Editing a minibinder against an ascorbate-specific PTS EIIA component

The target was the EIIA component of the ascorbate-specific phosphotransferase system (PTS) from Bacillota, or possibly one domain of it.

Target sequence: MLLDRVTLEDIEVNLKAEDWREAIQMSARLLLERGAIKESYIDGMIQSVENNGPYIVIAKHIALAHTRPEFGVIHGGLTFATLADGVAFGSDMFDPVKLIITLAATDSESHLEVLSELAEVLMDEEKVTRLIEANSSQAFYDELTKEG

The site combined a helical stretch near the target's C-terminus with neighbouring loops and a short piece of strand. A 73-residue minibinder faced it mainly through two helices.

Starting binder sequence: MLTRDERIERLAERFARKLVRIMRKAKERGGSPEEFEKAIRLYIRIMSLAENYSPEGEEIVEKMMEKLKELLQ

Structure prediction before any mutation:
Amino acid sequence: MLLDRVTLEDIEVNLKAEDWREAIQMSARLLLERGAIKESYIDGMIQSVENNGPYIVIAKHIALAHTRPEFGVIHGGLTFATLADGVAFGSDMFDPVKLIITLAATDSESHLEVLSELAEVLMDEEKVTRLIEANSSQAFYDELTKEG
Amino acid sequence: MLTRDERIERLAERFARKLVRIMRKAKERGGSPEEFEKAIRLYIRIMSLAENYSPEGEEIVEKMMEKLKELLQ
């Protein structure tokens, strides 16, 4: 599963973004640099939020950045980024966003499998709090991969 | 070889049964009814993001919800 393959290279903590567009751009950078996505995928995610509102903000402080793969997914990938100051996405119930999970999937089955795995992690509010509060990629990784 | 419709049905059933298993596991850990319902709504909200991924994703989630209702009766 993609969660089992997460490494320190997929995690960034305490990013500083001025707004939600920059937050998406910064949090998708690792996938872009490793060739998992094209820049058009990042543009597609931003355009989708502009057109449809902040539907990617799915729980308090959490956004799951993704869009249709034809915008530019090359390989599957999953990254985690925390935001130092929190960023407003326009979600009355869930702002500010403090954790962005960026998902690139090449097919519906792998997409849904990752969503299902993430949901199990995100149901644990205490774990989510510890993830958001992590002071290093190593601390985030240890909490993410810890059973409990 | 599975047809598109057969794939969708199998995936929908797989994820519906996975959600039931998650719910039973959470219930065994002593959560309140409100906490269980909150967790279920979160799972469904996250899975429903598949609607913004593709028409196939939307169809899988719709059938997952149908099968979930059957399993919870």

Binder helix 1 ran along the acidic target residues E109, E113 and E120, while helix 2 lay between the target's helical surface and the loops bearing I58 and H66. All structures and binding outcomes here were computational estimates, and none was measured. Each round began from the running best, initially the starting design, and edits were carried forward only when they improved on it.

1. The first round combined I22K, I46W, M47Q and A50I. Binder I22 had touched target E120 and M123, while the other three had covered target I58, L112, L115, S116, A119 and L122. The set was predicted to be severely damaging, and no reliable binding arrangement emerged. Added bulk and polarity probably suited this largely hydrophobic surface poorly, though no single edit could be blamed.

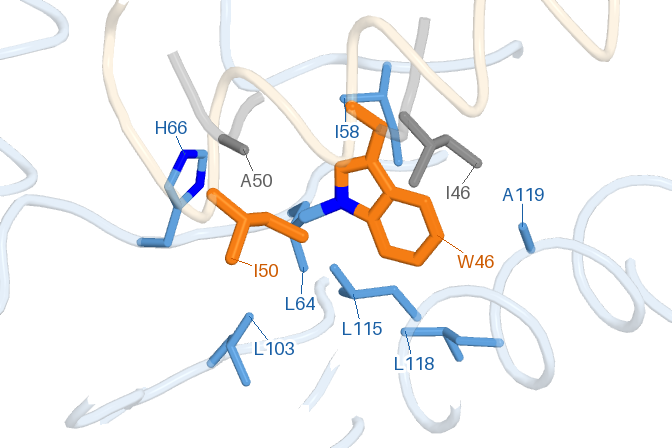
Binder edits I46W and A50I near target I58, L115 and A119, with old side chains in gray, new ones in orange and target residues in blue. Only one of the repeated predictions is pictured each time, with dashes for its possible hydrogen bonds; the description keeps to bonds found in a majority of the models.

2. Next came K18M, R45N, I46F and E56L. Binder K18 had bonded to target S116 and E120, R45 to the backbone of target I58, and E56 had touched target S108; I46 had sat among target I58, L115, A119 and L122. Together the edits were predicted to be very damaging. The binder could not be placed with confidence, perhaps because polar links were removed while a buried side chain grew.

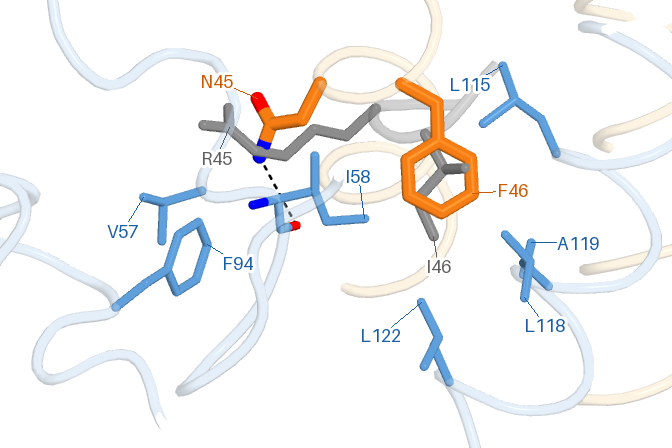
Binder edits I46F and R45N beside target I58, F94, L115 and L122.

3. A39L, Y43K, R45I and I46F all altered helix 2. Binder A39 had touched target M123, Y43 had lain across target S116, A119 and M123, and both R45 and I46 had contacted target I58. The predicted effect was strongly damaging, with no dependable model of the complex. Burying a lysine or crowding position 46 could have been responsible.

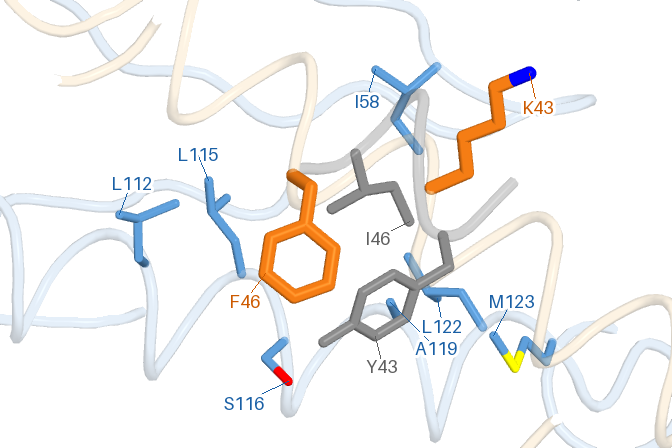
Binder edits I46F and Y43K, laid onto the earlier design's pose, with target I58, S116, A119 and M123.

4. R14K changed a binder arginine that had formed salt bridges with target E109 and E113. It was predicted to be tolerated, with no real gain, and was not kept. The lysine held only E113, but binder R10 picked up target E109, which plausibly made up the difference.

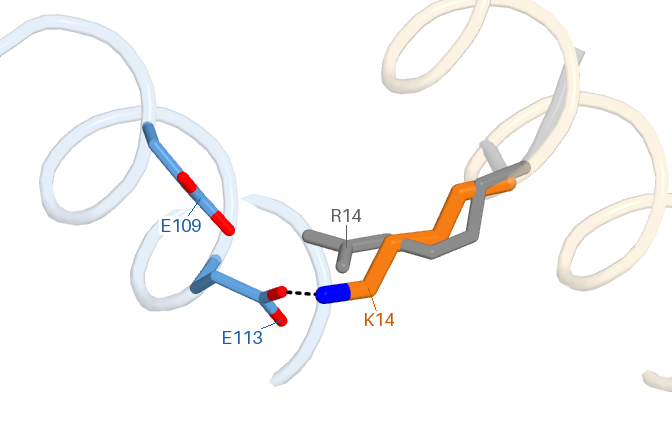
Binder edit R14K opposite target E109 and E113.

5. F15M replaced the binder ring that had rested on target L112, E113 and S116. This single edit was predicted to be severely damaging. Methionine still reached L112 and E113 but missed S116, and binder E56 lost contact with target S108. A flexible chain probably could not brace the two helices against each other as the broad ring had.

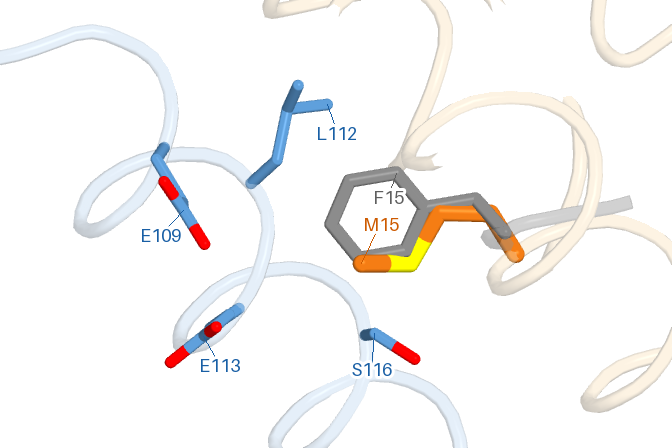
Binder edit F15M against target L112, E113 and S116.

6. This round brought together L11Y, I22R, I46L and L49F. Binder L11 had touched target E109, I22 had met target E120 and M123, and I46 and L49 had shared target I58 and L115, among other neighbours. The combination was predicted to be highly damaging. Y11 stayed on target E109, but R22 lost target M123, L46 lost target L122, and neither L46 nor F49 reached target L115. Binder Y53 also gave up a hydrogen bond. Poorer overall fit apparently outweighed a new salt bridge from binder R7 to target E109.

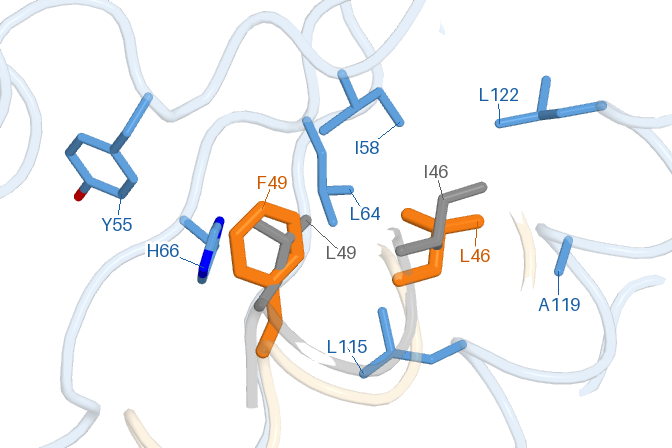
Binder edits L49F and I46L among target I58, L64, H66 and L115.

7. Y53R exchanged a binder tyrosine that had nestled against target P69, A105, D107, S108 and H111, hydrogen-bonding to the backbones of A105 and D107. The swap was predicted to be very damaging and left the binder's placement uncertain. Arginine can donate hydrogen bonds, so the missing aromatic ring, or the added charge, seemed the likelier problem.

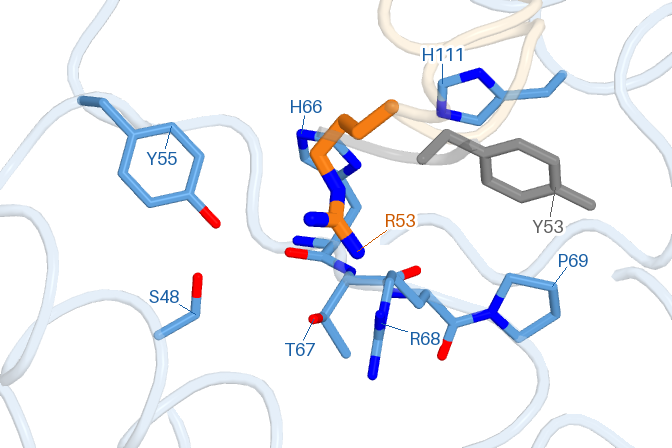
Binder edit Y53R, laid onto the earlier design's pose, near target R68, P69 and H111.

8. L49R was made where the binder leucine had contacted target I58, L64, H66 and L115. It was predicted to be damaging. Arginine retained I58 and H66 and formed a backbone-mediated hydrogen bond with H66, but lost L64 and L115. A long, charged side chain was probably hard to accommodate in this partly hydrophobic recess.

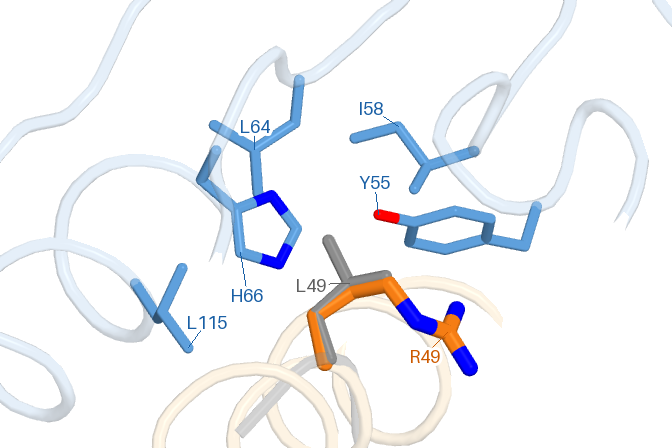
Binder edit L49R with target I58, L64, H66 and L115.

9. L49Q changed the same binder leucine, with its contacts to target I58, L64, H66 and L115. The edit was predicted to be advantageous, and this design became the running best. Glutamine stayed against I58 and L64 while hydrogen-bonding to target H66 and the backbone of target Y55. Its neutral amide seemed able to satisfy the polar rim of the recess without arginine's length or charge.

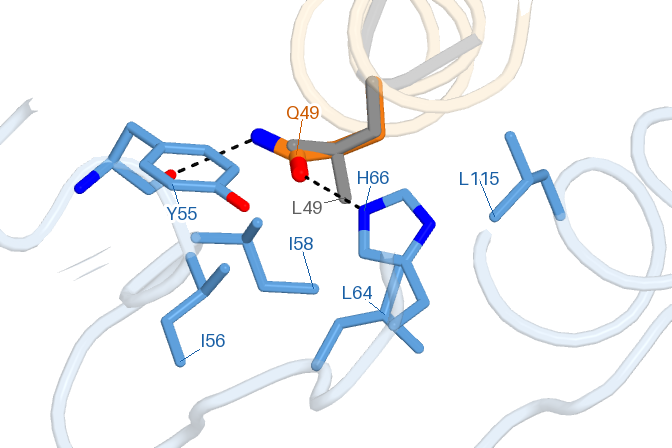
Binder edit L49Q with target Y55, I58, L64 and H66.

10. M47F, made on the design carrying Q49, replaced a methionine lying against target L112, L115 and S116. The prediction was a severely damaging change. Phenylalanine touched the same three residues, but binder Y43 lost both its packing and its hydrogen bond with target S116. The rigid ring may have pushed its neighbour, one helical turn away, out of position.

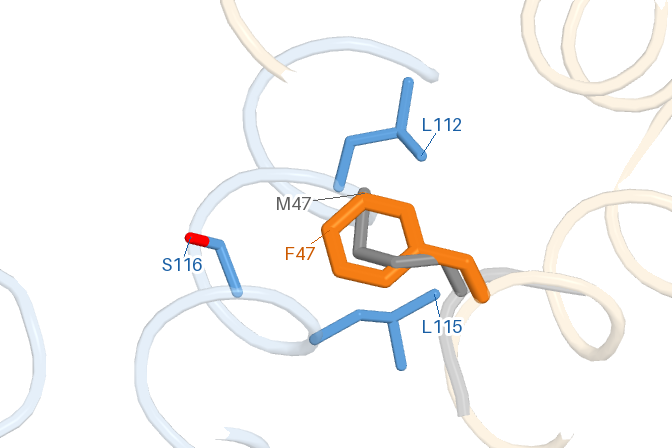
Binder edit M47F facing target L112, L115 and S116.

11. L42G removed the binder side chain that had leaned on target L122 and M123. This was predicted to be damaging. Glycine made no consistent contact, although binder Q49 now reached target L115. Lost hydrophobic cover and glycine's weak preference for helices could both have contributed.

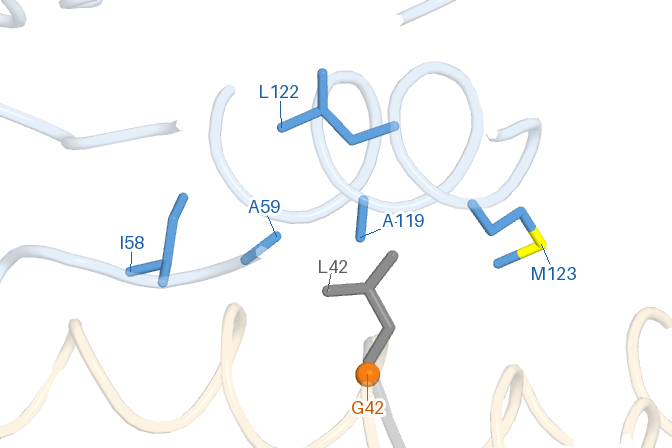
Binder edit L42G near target L122 and M123.

12. Y53W changed the binder ring that had sat between target P69 and H111 and bonded to the target backbone at A105 and D107. Tryptophan was predicted to be tolerated, leaving the running best unchanged. It kept the tyrosine's packing partners, added target T67 and R68, and hydrogen-bonded to the T67 backbone instead, while binder Q49 lost target L64. Set beside Y53R, this suggested that an aromatic hydrogen-bond donor mattered more than the exact bonding partner.

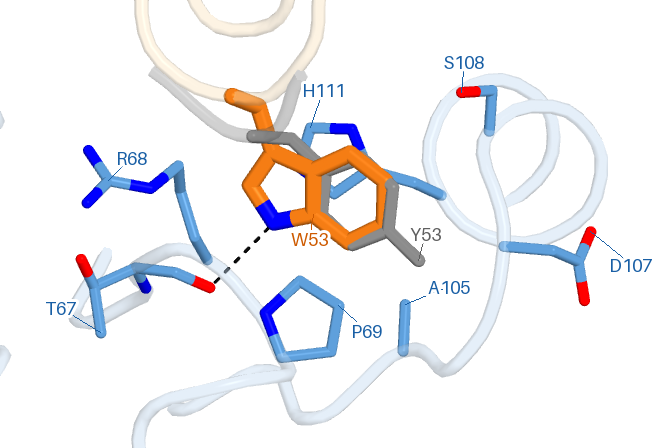
Binder edit Y53W among target T67, R68, P69 and H111.

13. L11H, M47W, S54T and P55D were introduced together. Binder L11 had touched target E109, M47 had covered target L112, L115 and S116, S54 had hydrogen-bonded to target S108, and P55 had only grazed target R68. The group was predicted to be strongly damaging, and no convincing complex formed in the model. Crowding at position 47 would have been consistent with M47F, but this round did not isolate it.

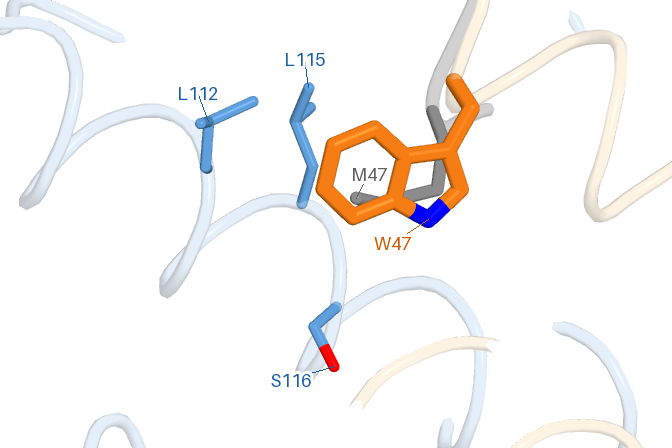
Binder edit M47W beside target L112, L115 and S116.

14. The next set was L11Q, F15H, L42I and Y53Q. Binder L11 and F15 had lined the target helix from E109 to S116, L42 had met target L122 and M123, and Y53 had occupied the niche by target P69 and H111. These edits were predicted to be very damaging. No trustworthy contacts could be assigned, though more polar residues at both 15 and 53 had plausibly weakened two sensitive packing sites.

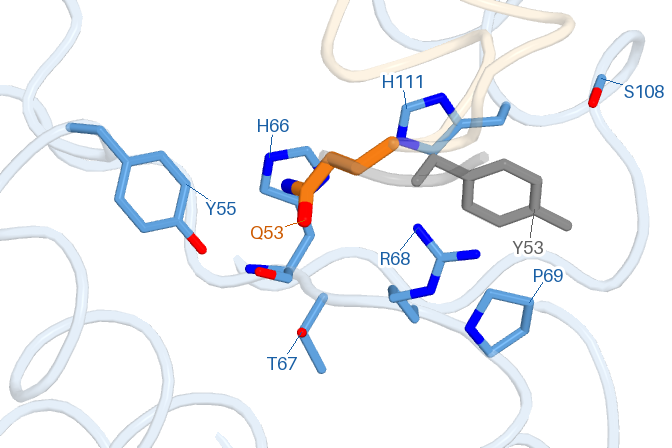
Binder edit Y53Q, laid onto the earlier design's pose, near target P69, S108 and H111.

15. I46V trimmed one carbon from the binder residue seated among target I58, L115, A119 and L122. Predicted to be tolerated but no improvement, it was not carried forward. Valine held only L115 and A119, while binder Q49 gained contact with target L115. A slightly smaller, still beta-branched side chain apparently preserved enough of the fit.

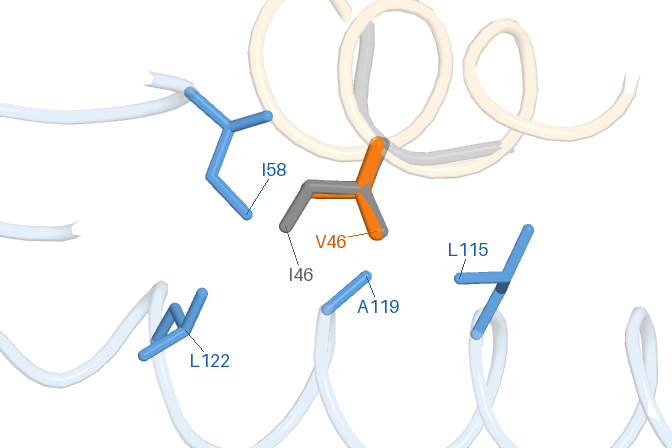
Binder edit I46V among target I58, L115, A119 and L122.

16. L11M, R14N, F15D and A50L followed. Binder L11 and R14 had engaged target E109, R14 and F15 had met target E113, and F15 and A50 had shared target L112. The result was predicted to be highly damaging, with the binding mode unresolved. Removing a positive charge and adding a negative one beside the target glutamates was a likely cost, as was extra bulk at position 50.

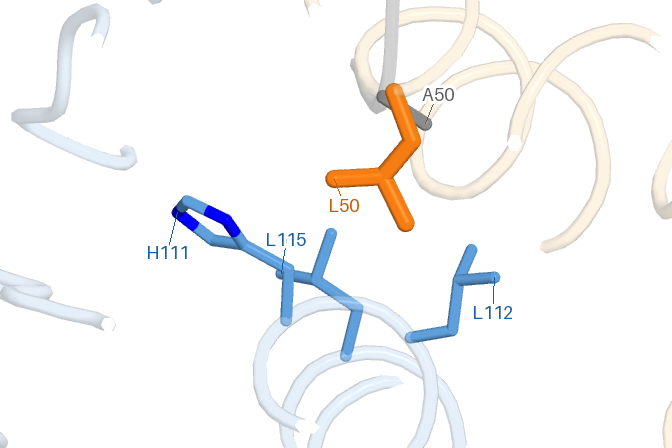
Binder edit A50L next to target H111, L112 and L115.

17. This round combined L42Q, R45F, Q49M and P55S. Binder L42 had rested on target L122 and M123, R45 and Q49 had supplied hydrogen bonds to target I58, Y55 and H66, and P55 had brushed target R68. In the prediction, the set was severely damaging. Q42 made only glancing contacts and S55 no lasting ones, while F45 and M49 lay against target I58 without those bonds. Polarity had seemingly been moved away from the loops that could use it and onto a hydrophobic patch.

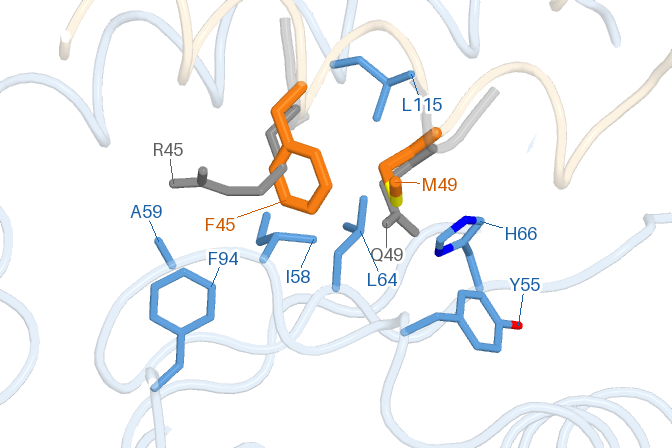
Binder edits Q49M and R45F with target Y55, I58, H66 and F94.

18. K18R, P33E, A39K and N52H were made together. Binder K18 had bonded to target S116 and E120, A39 had touched target M123, N52 had touched target Y55, and P33 had lacked a regular partner. The combination was predicted to be advantageous and became the running best. R18 kept target S116 but moved its salt bridge to target E113, and K39 added a hydrogen bond to the target M123 backbone. H52 remained on target Y55, and E33 made no stable contact. Binder E56 gained a hydrogen bond to target S108, while Y43 lost its bond to target S116. The rearranged polar contacts may have helped, but no edit could be credited alone.

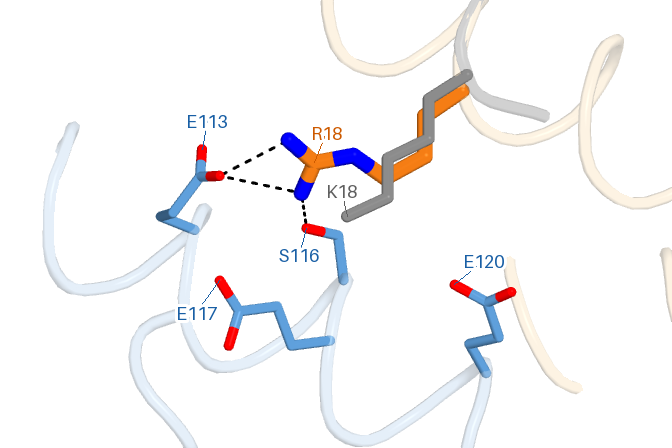
Binder edit K18R opposite target E113, S116 and E120.

19. F15E was made on this new running best, where the binder ring still covered target L112, E113 and S116. It was predicted to be damaging and was dropped. Glutamate retained L112 but brought its negative charge close to E113, and binder A50 lost target L112. Repulsion and reduced packing probably outweighed new salt bridges from binder R10 and R18 to target E109 and E120, respectively.

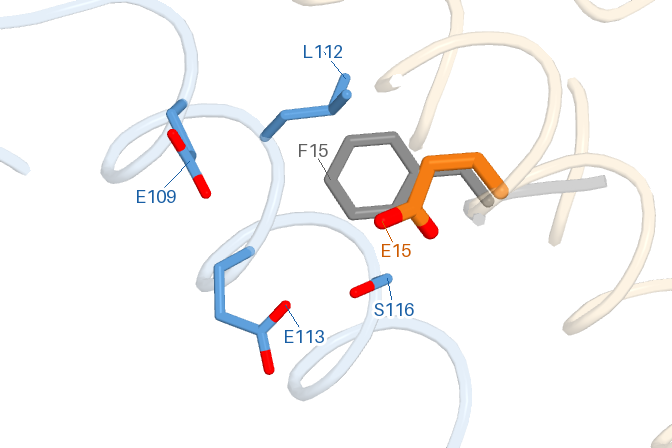
Binder edit F15E against target L112, E113 and S116.

The best design overall came from round 18 and carried K18R, P33E, A39K, L49Q and N52H. Its predicted binding was far better than that of the starting design, and its interface was modelled with confidence.

Final binder sequence: MLTRDERIERLAERFARRLVRIMRKAKERGGSEEEFEKKIRLYIRIMSQAEHYSPEGEEIVEKMMEKLKELLQ

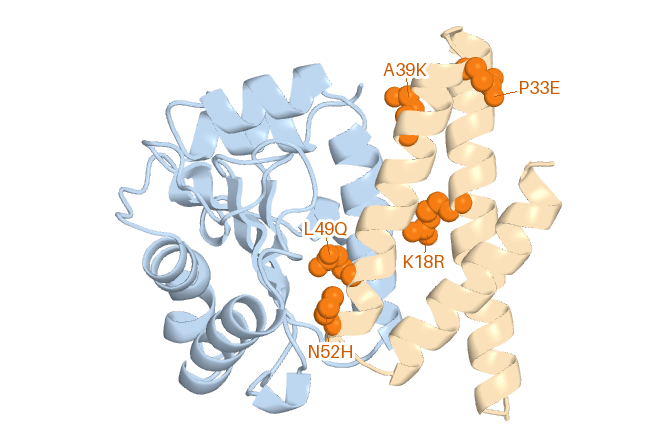
The whole final complex, with the target in pale blue, the binder in pale orange and side chains that differ from the start as orange spheres.

Taken together, the predictions favored a closely fitted hydrophobic centre over target L112, L115, A119, L122 and M123. On the binder, that meant phenylalanine at 15, leucine at 42, isoleucine or valine at 46 and a flexible methionine at 47; Y43 and A50 completed the surface but were never changed alone. Toward the target loops, they favored tyrosine or tryptophan at binder position 53 and a neutral glutamine at 49, the only edit predicted to help on its own.

Around that centre, the predictions favored positive residues at binder positions 14 and 18 facing the target glutamates, and R45 and K39 reaching the target backbone, although the evidence for 18, 39 and 45 came only from combined edits. They argued against methionine or an acid at 15, glycine at 42, a bulky ring at 47 and arginine at 49 or 53, and, less certainly, against large side chains at 46 and 50.